# Nanobody mutations against a Legionella SnoaL-like domain protein

Target sequence: MSNISKIAENLQTIKQHFDYEASHDIDKIITTYTDDVIWEAPARHFKVSGKKQVAAHYRALFATLKDVSAELFTQFATEDYVFDDRLMQFTIITSENIWSAQMGDTIKQRLVHLFEMRDGKISKETAYELWEIVKK

Starting nanobody, numbered sequentially along the chain: DVQLQASGGGSVQAGGSLRLSCVASQNLTRILFMGWYRQVPGSQRERVALISGVNPQYAGSVEGRFTISRDNAKNSIYLQMNNLKPEDSAVYYCRAYFDGNYWGQGTQVTVSS

Co-folded model of the target and the binder:
């Protein structure tokens, strides 16, 4: 597979991944990962591995928020990585959540992903999170 | 599955300090958030402090007096309780949220006037 072909494949996987996230389709999200995937958010000392743990993470995350929107700023790929820089916005629907926000608050989260890719699938997803709480 | 072991409770006079510890049986990096809750007989458990990563949240009644912290190397979270008041007397529980809620056994804090 040529360099260009691998890059195109990686970008297609990441597009599918975000489409599945937008629909909260955890079963489909998981298909974009390798079996040994690592998912981490270093700023909050969070790290899970394997599809089962990543699925549990998405279930817990999706339970805390609604009304998600995204604005893509920068995305590029190599044969081994995809970089994605976007602004997410969503509403908190639980009193206990990772942003220390009140129920009903809107979060604006600048989210930088570094995806490590292997055989057209995500082998590691690292999320760098910066957010602010917009009071309702 | 996460097992939590809370300790550090005891009796202290008003104005005193105590430090609660909670040791988890799993690596803390797998846990979405952790916290401390307290309960007096006849009441529901109330949230005292919550931490996700480095972001603490406190009940208004304890803000400025209590500090939650975590030590990933020891798989532990702590609650430093300063300037204790009689109304802080309760059974304190630690909690971890991962794929559900996991609770430790309680540790009694008694503050005498």

All structures and binding outcomes here were predicted from models of the complex, not measured.

## R30K and R95P

The binder's Arg30 (CDR1) grazed the target's Phe46–Val48 strand and Gln53, while Arg95 (CDR3) formed a salt bridge with target Glu96. Predicted affinity was far lower than for the starting design. No reliable pose emerged. Proline cannot pair with a carboxylate and restricts the backbone, which may explain the loss.

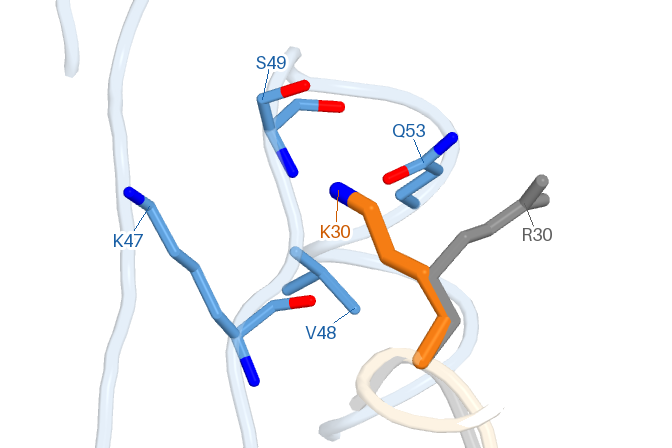
R30K overlaid on the earlier pose near target Lys47, Val48 and Gln53, with the old side chain gray, the new one orange and the target blue. Throughout, dashed lines are the polar contacts of just the one model drawn; the text follows the consensus of the predictions, so the two can differ.

## R95T and D99E

This design replaced the binder's Arg95, the partner of target Glu96, and Asp99 (CDR3), which brushed target Ala56. The pair was computed to be strongly unfavorable. The complex could not be modeled with confidence. Threonine is short and neutral, so a missing salt bridge was again a plausible cause.

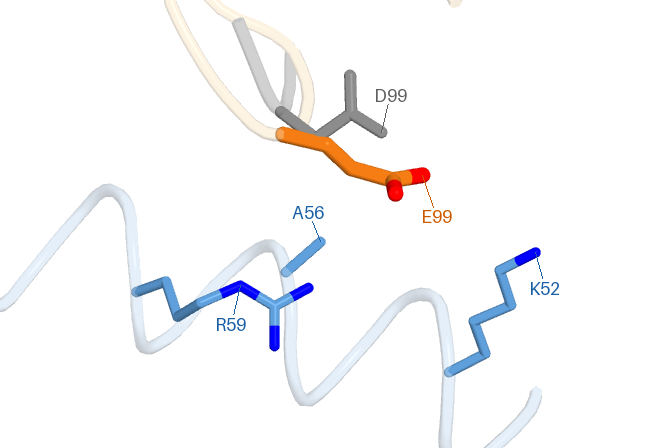
D99E with target Lys52, Ala56 and Arg59.

## R30Q and G53W

Both old residues made only light contact: binder Arg30 with the target strand, and Gly53 (CDR2) with the target's Arg44–His45 loop. The mutations were expected to reduce affinity sharply. The pose became uncertain, perhaps because an indole needs far more room than glycine.

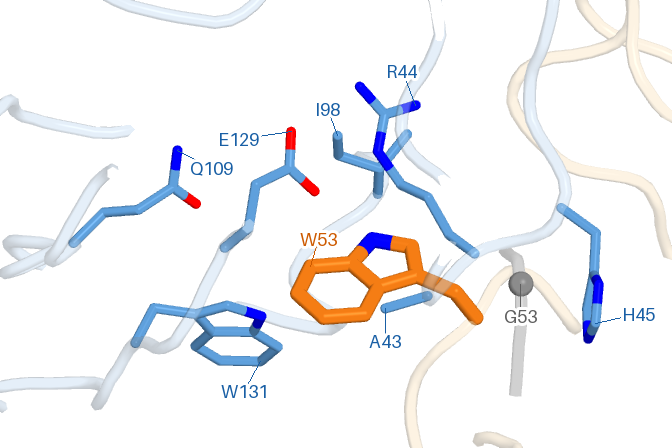
G53W with target Arg44, His45, Ile98 and Trp131.

## R30Q and I31L

Here the binder's Arg30 changed together with its CDR1 neighbor Ile31, which just reached target Phe46. Predicted affinity was higher, and this design became the running best.

Both new residues kept the same faint contacts. Elsewhere, binder Phe98 gained packing on target Phe46 and Val48, and binder Val54 on target His45, while binder Asn55 lost target Ser100 and Trp131. The benefit may have come indirectly, from reseated loops. The presence of Gln30 here also pointed to Trp53 as the previous design's problem.

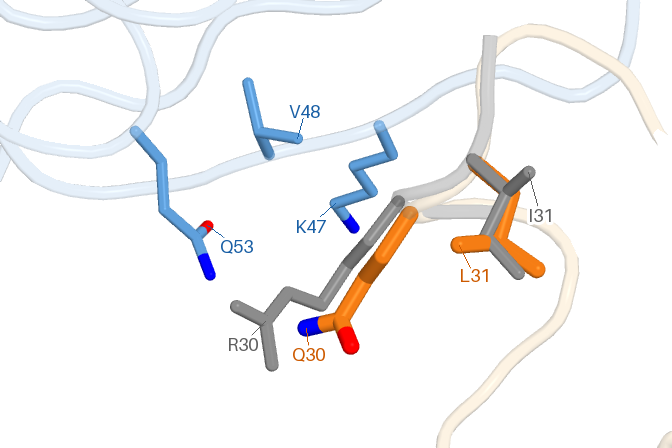
R30Q and I31L with target Lys47, Val48 and Gln53.

## F98Y and D99Y

In CDR3, Phe98 lay against the target's Phe46, Val48, Gln53, Ala56 and His57, and Asp99 rested on target Ala56. The design was far inferior to the running best by the score. It had no dependable pose. Burying a hydroxyl at 98 or exchanging a small acid for a ring at 99 could each have been costly.

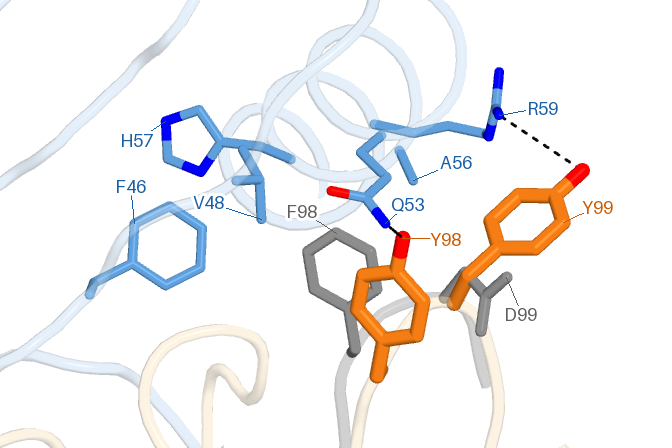
F98Y and D99Y with target Phe46, Val48, Ala56, His57 and Arg59.

## F33M and D99N

The binder's Phe33 (CDR1) packed against target Glu96, and Asp99 against target Ala56. Replacing them gave a much lower predicted affinity. The model could not place the binder reliably. Asparagine keeps aspartate's shape without its charge, which might matter near target Arg59.

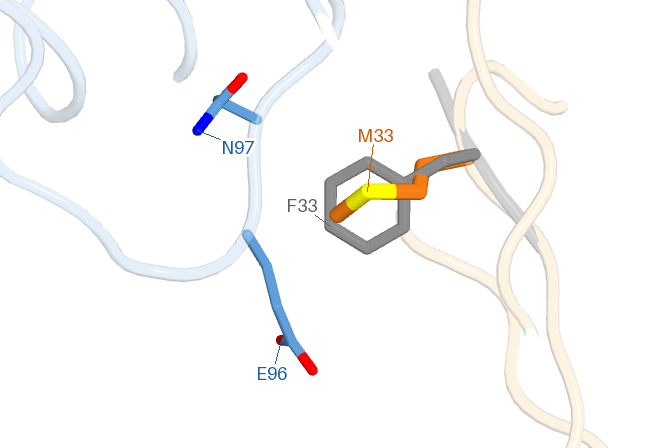
F33M overlaid on the earlier pose beside target Glu96 and Asn97.

## S52W and G53R

Two small CDR2 residues were enlarged: Ser52, which sat against target Ile98, and Gly53, which skimmed target Arg44. The change was computed to be highly unfavorable. No convincing complex formed, possibly because two large side chains crowded the target's loops.

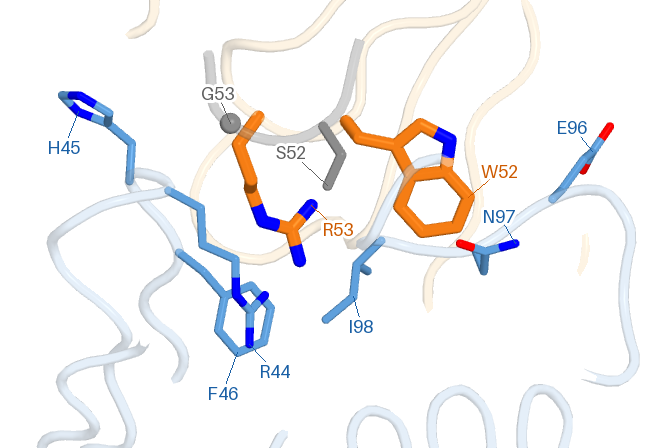
S52W and G53R with target Arg44, His45, Phe46 and Ile98.

## G53K and Y97F

The binder's Gly53 had slight contact with target Arg44, as did Tyr97 (CDR3) with target Ala60. These mutations were expected to reduce affinity greatly. The pose was unreliable. Lysine would add bulk and positive charge beside that arginine, although the lost tyrosine hydroxyl could also have mattered.

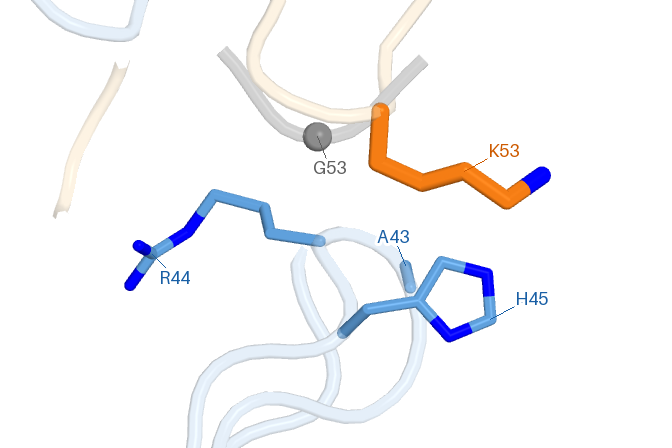
G53K with target Ala43, Arg44 and His45.

## F33M and R95I

Binder Phe33 and Arg95 both engaged target Glu96, by packing and a salt bridge respectively. The design was inferior by the score.

Met33 spread across target Glu96, Asn97 and Ile98, but Ile95 found no lasting contact. The binder's framework Arg47 also lost its salt bridge to Glu96, and binder Leu32 left target Phe46. Extra packing apparently could not replace the charge pairing. Since Met33 allowed a pose here, Asn99 became the likelier cause of the F33M and D99N result.

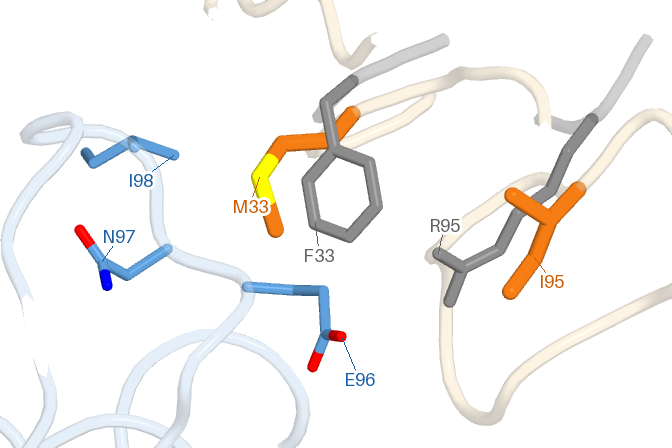
F33M and R95I with target Glu96, Asn97 and Ile98.

## G53R and P56G

In CDR2, Gly53 lightly touched target Arg44, and Pro56 lightly touched target Ser100. Predicted affinity was lower than for the running best.

Arg53 formed a salt bridge with target Glu129, hydrogen-bonded to the target's Ile98 backbone and packed on its Trp131 and Arg44. Gly56 made no stable contact, and binder Val54 left target His45. Repulsion from Arg44, or a looser loop without proline, may have outweighed the new bonds.

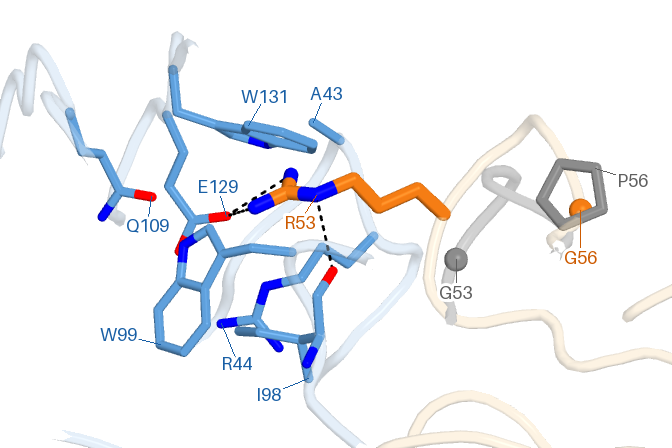
G53R and P56G with target Arg44, Ile98, Glu129 and Trp131.

## L32I and G53Q

The binder's Leu32 (CDR1) spanned target Phe46 and Ile98, while Gly53 lay at the edge of target Arg44. The pair was computed to be unfavorable.

Ile32 kept Phe46 but lost Ile98. Gln53 packed on Arg44 and hydrogen-bonded to its backbone, and binder Asn55 regained its bond to target Ser100. However, binder Val54 and Asn72 lost target His45, and binder Phe98 lost target His57, suggesting a poorer overall fit.

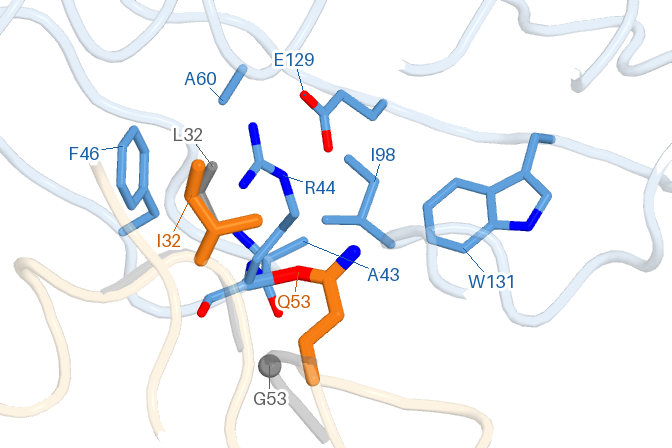
L32I and G53Q with target Arg44, Phe46 and Ile98.

## F33H and D99T

These mutations replaced binder Phe33, against target Glu96, and Asp99, against target Ala56. Predicted affinity fell steeply. No trustworthy pose remained to explain it, though a more polar ring at 33 or the missing acid at 99 could have contributed.

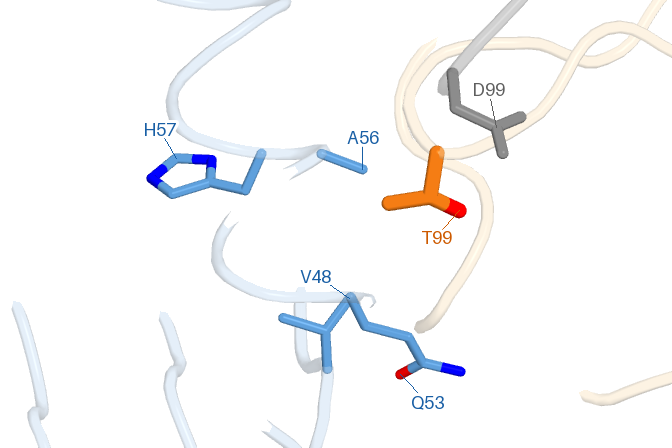
D99T with target Val48, Gln53, Ala56 and His57.

## L32I and G53S

Binder Leu32, between target Phe46 and Ile98, was mutated along with Gly53, beside target Arg44. The combination was expected to reduce affinity.

Ile32 again held only Phe46, and Ser53 merely brushed Ile98. The same contacts with target His45 and His57 disappeared as with L32I and G53Q. This repetition suggested that isoleucine, which branches near the backbone, fitted poorly, though both designs also lacked Gly53.

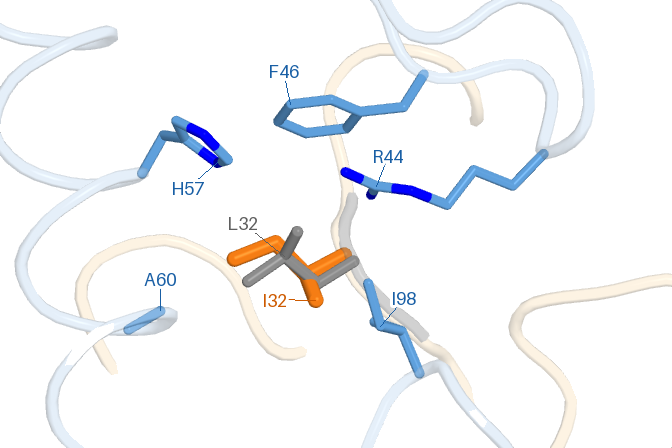
L32I with target Phe46, His57, Ala60 and Ile98.

## T29Y and L32Y

In CDR1, Thr29 packed on target His45 and shared a backbone hydrogen bond with target Lys47, while Leu32 contacted target Phe46 and Ile98. The design was superior by the score and took over as the running best.

Tyr29 kept threonine's contacts and added packing on Lys47. Tyr32 kept leucine's and reached the target helix, packing on His57 and Ala60 and hydrogen-bonding to the His57 side chain and backbone. The binder's framework Arg70 gained a bond to the target's His45 backbone, although binder Val54 lost its packing there. Tyrosine probably suited position 32 because its ring covered nonpolar surface while its hydroxyl reached polar partners.

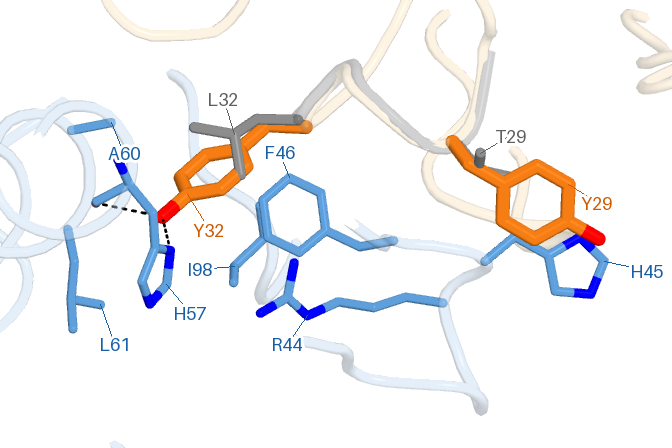
T29Y and L32Y with target His45, Phe46, His57, Ala60 and Ile98.

## L31F and V54P

The binder's Leu31 had marginal contact with target Phe46, as did Val54 (CDR2) with target His45. The mutations were expected to enhance affinity, and both were carried into a new running best.

Phe31 remained peripheral, whereas Pro54 packed on target Arg44 and His45. Proline may have stiffened CDR2 in a shape matching that loop, but neither mutation was tested alone.

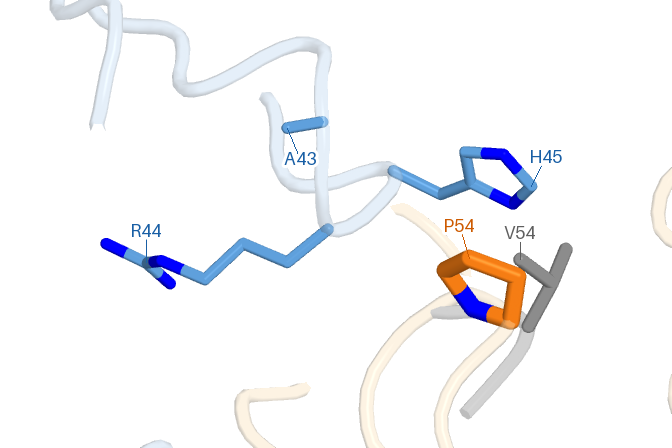
V54P with target Ala43, Arg44 and His45.

## Y32H and Q57R

Binder Tyr32 packed on target Phe46, Ala60 and Ile98, and hydrogen-bonded to the target's His57 side chain and the backbone of His57 and Leu61. Gln57 (CDR2) rested on target Ser100. Predicted affinity was far lower.

His32 retained the packing and the side-chain bond, and added packing on Leu61, but lost the backbone bonds. Arg57 still lay on Ser100, while binder Pro54 lost target Arg44. Histidine was probably too short to stand in for tyrosine's hydroxyl.

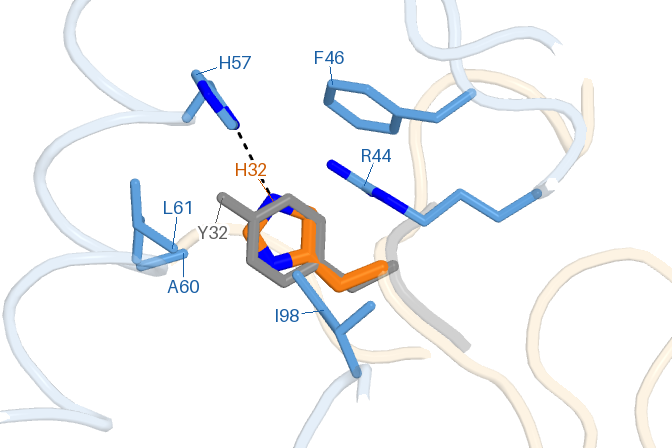
Y32H with target Phe46, His57, Ala60, Leu61 and Ile98.

## Y29T and S52A

The binder's Tyr29 packed on target His45 and Lys47, and Ser52 lightly met target Arg44 and Ile98. The design was computed to be unfavorable.

Thr29 kept His45 and the backbone bond to Lys47, but lost the packing on Lys47. Ala52 packed on Ile98, and binder Asn55 again bonded to target Ser100. Meanwhile, binder Tyr32 lost its hydrogen bonds to target His57, and binder Gly53 its backbone bond to target Arg44. Either mutation may have shifted the loops.

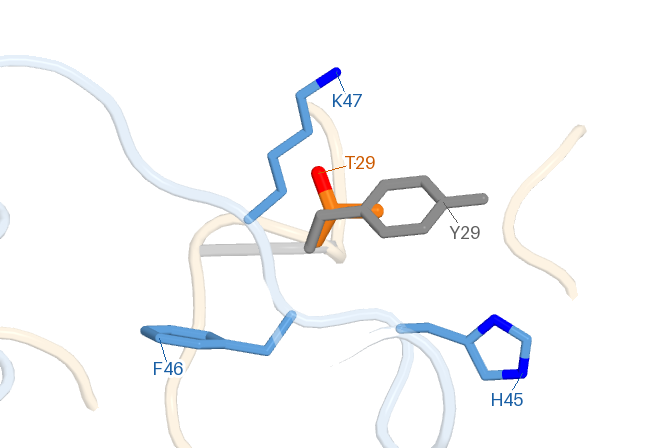
Y29T with target His45, Phe46 and Lys47.

## The final design and the target's preferences

The best design overall combined T29Y, R30Q, I31F, L32Y and V54P. Its predicted affinity was far higher than the starting design's, and its interface was modeled with confidence.

Final sequence: DVQLQASGGGSVQAGGSLRLSCVASQNLYQFYFMGWYRQVPGSQRERVALISGPNPQYAGSVEGRFTISRDNAKNSIYLQMNNLKPEDSAVYYCRAYFDGNYWGQGTQVTVSS

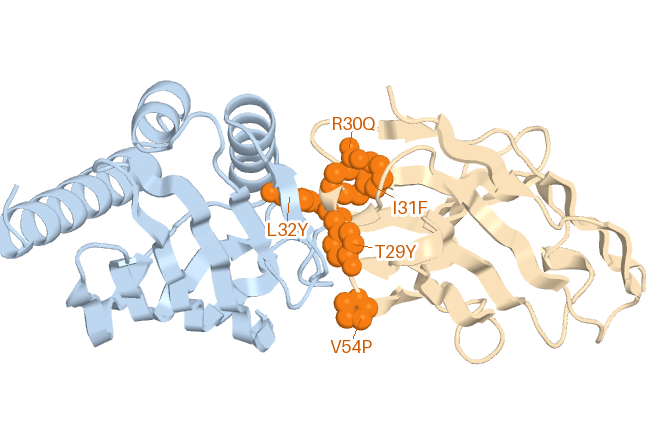
The final complex, with the target pale blue, the binder pale orange and the side chains that differ from the start as orange spheres.

The predictions favored aromatic residues around the target's Phe46 strand and neighboring helix. Binder Tyr32 supplied a ring for Phe46, Ala60 and Ile98, with a hydroxyl long enough to reach the helix backbone. Binder Phe98 covered Phe46, Val48, Ala56 and His57, and binder Tyr29 lay along His45 and Lys47.

They also favored complementary charges. Target Glu96 paired with binder Arg95 and Arg47, supported by Phe33, Tyr37 and Leu50. Binder Asp99 formed a salt bridge with target Arg59 in the final model.

The target's Arg44–His45 loop was best matched by a compact CDR2, with Gly53 bonding backbone to backbone and Pro54 packing alongside. The binder's framework Arg70 and Asn72 added hydrogen bonds to His45.

The predictions argued against any side chain at binder position 53, against replacing Arg95 or Asp99, and against isoleucine or histidine at 32. Because mutations always came in pairs, these preferences remain inferences from recurring patterns.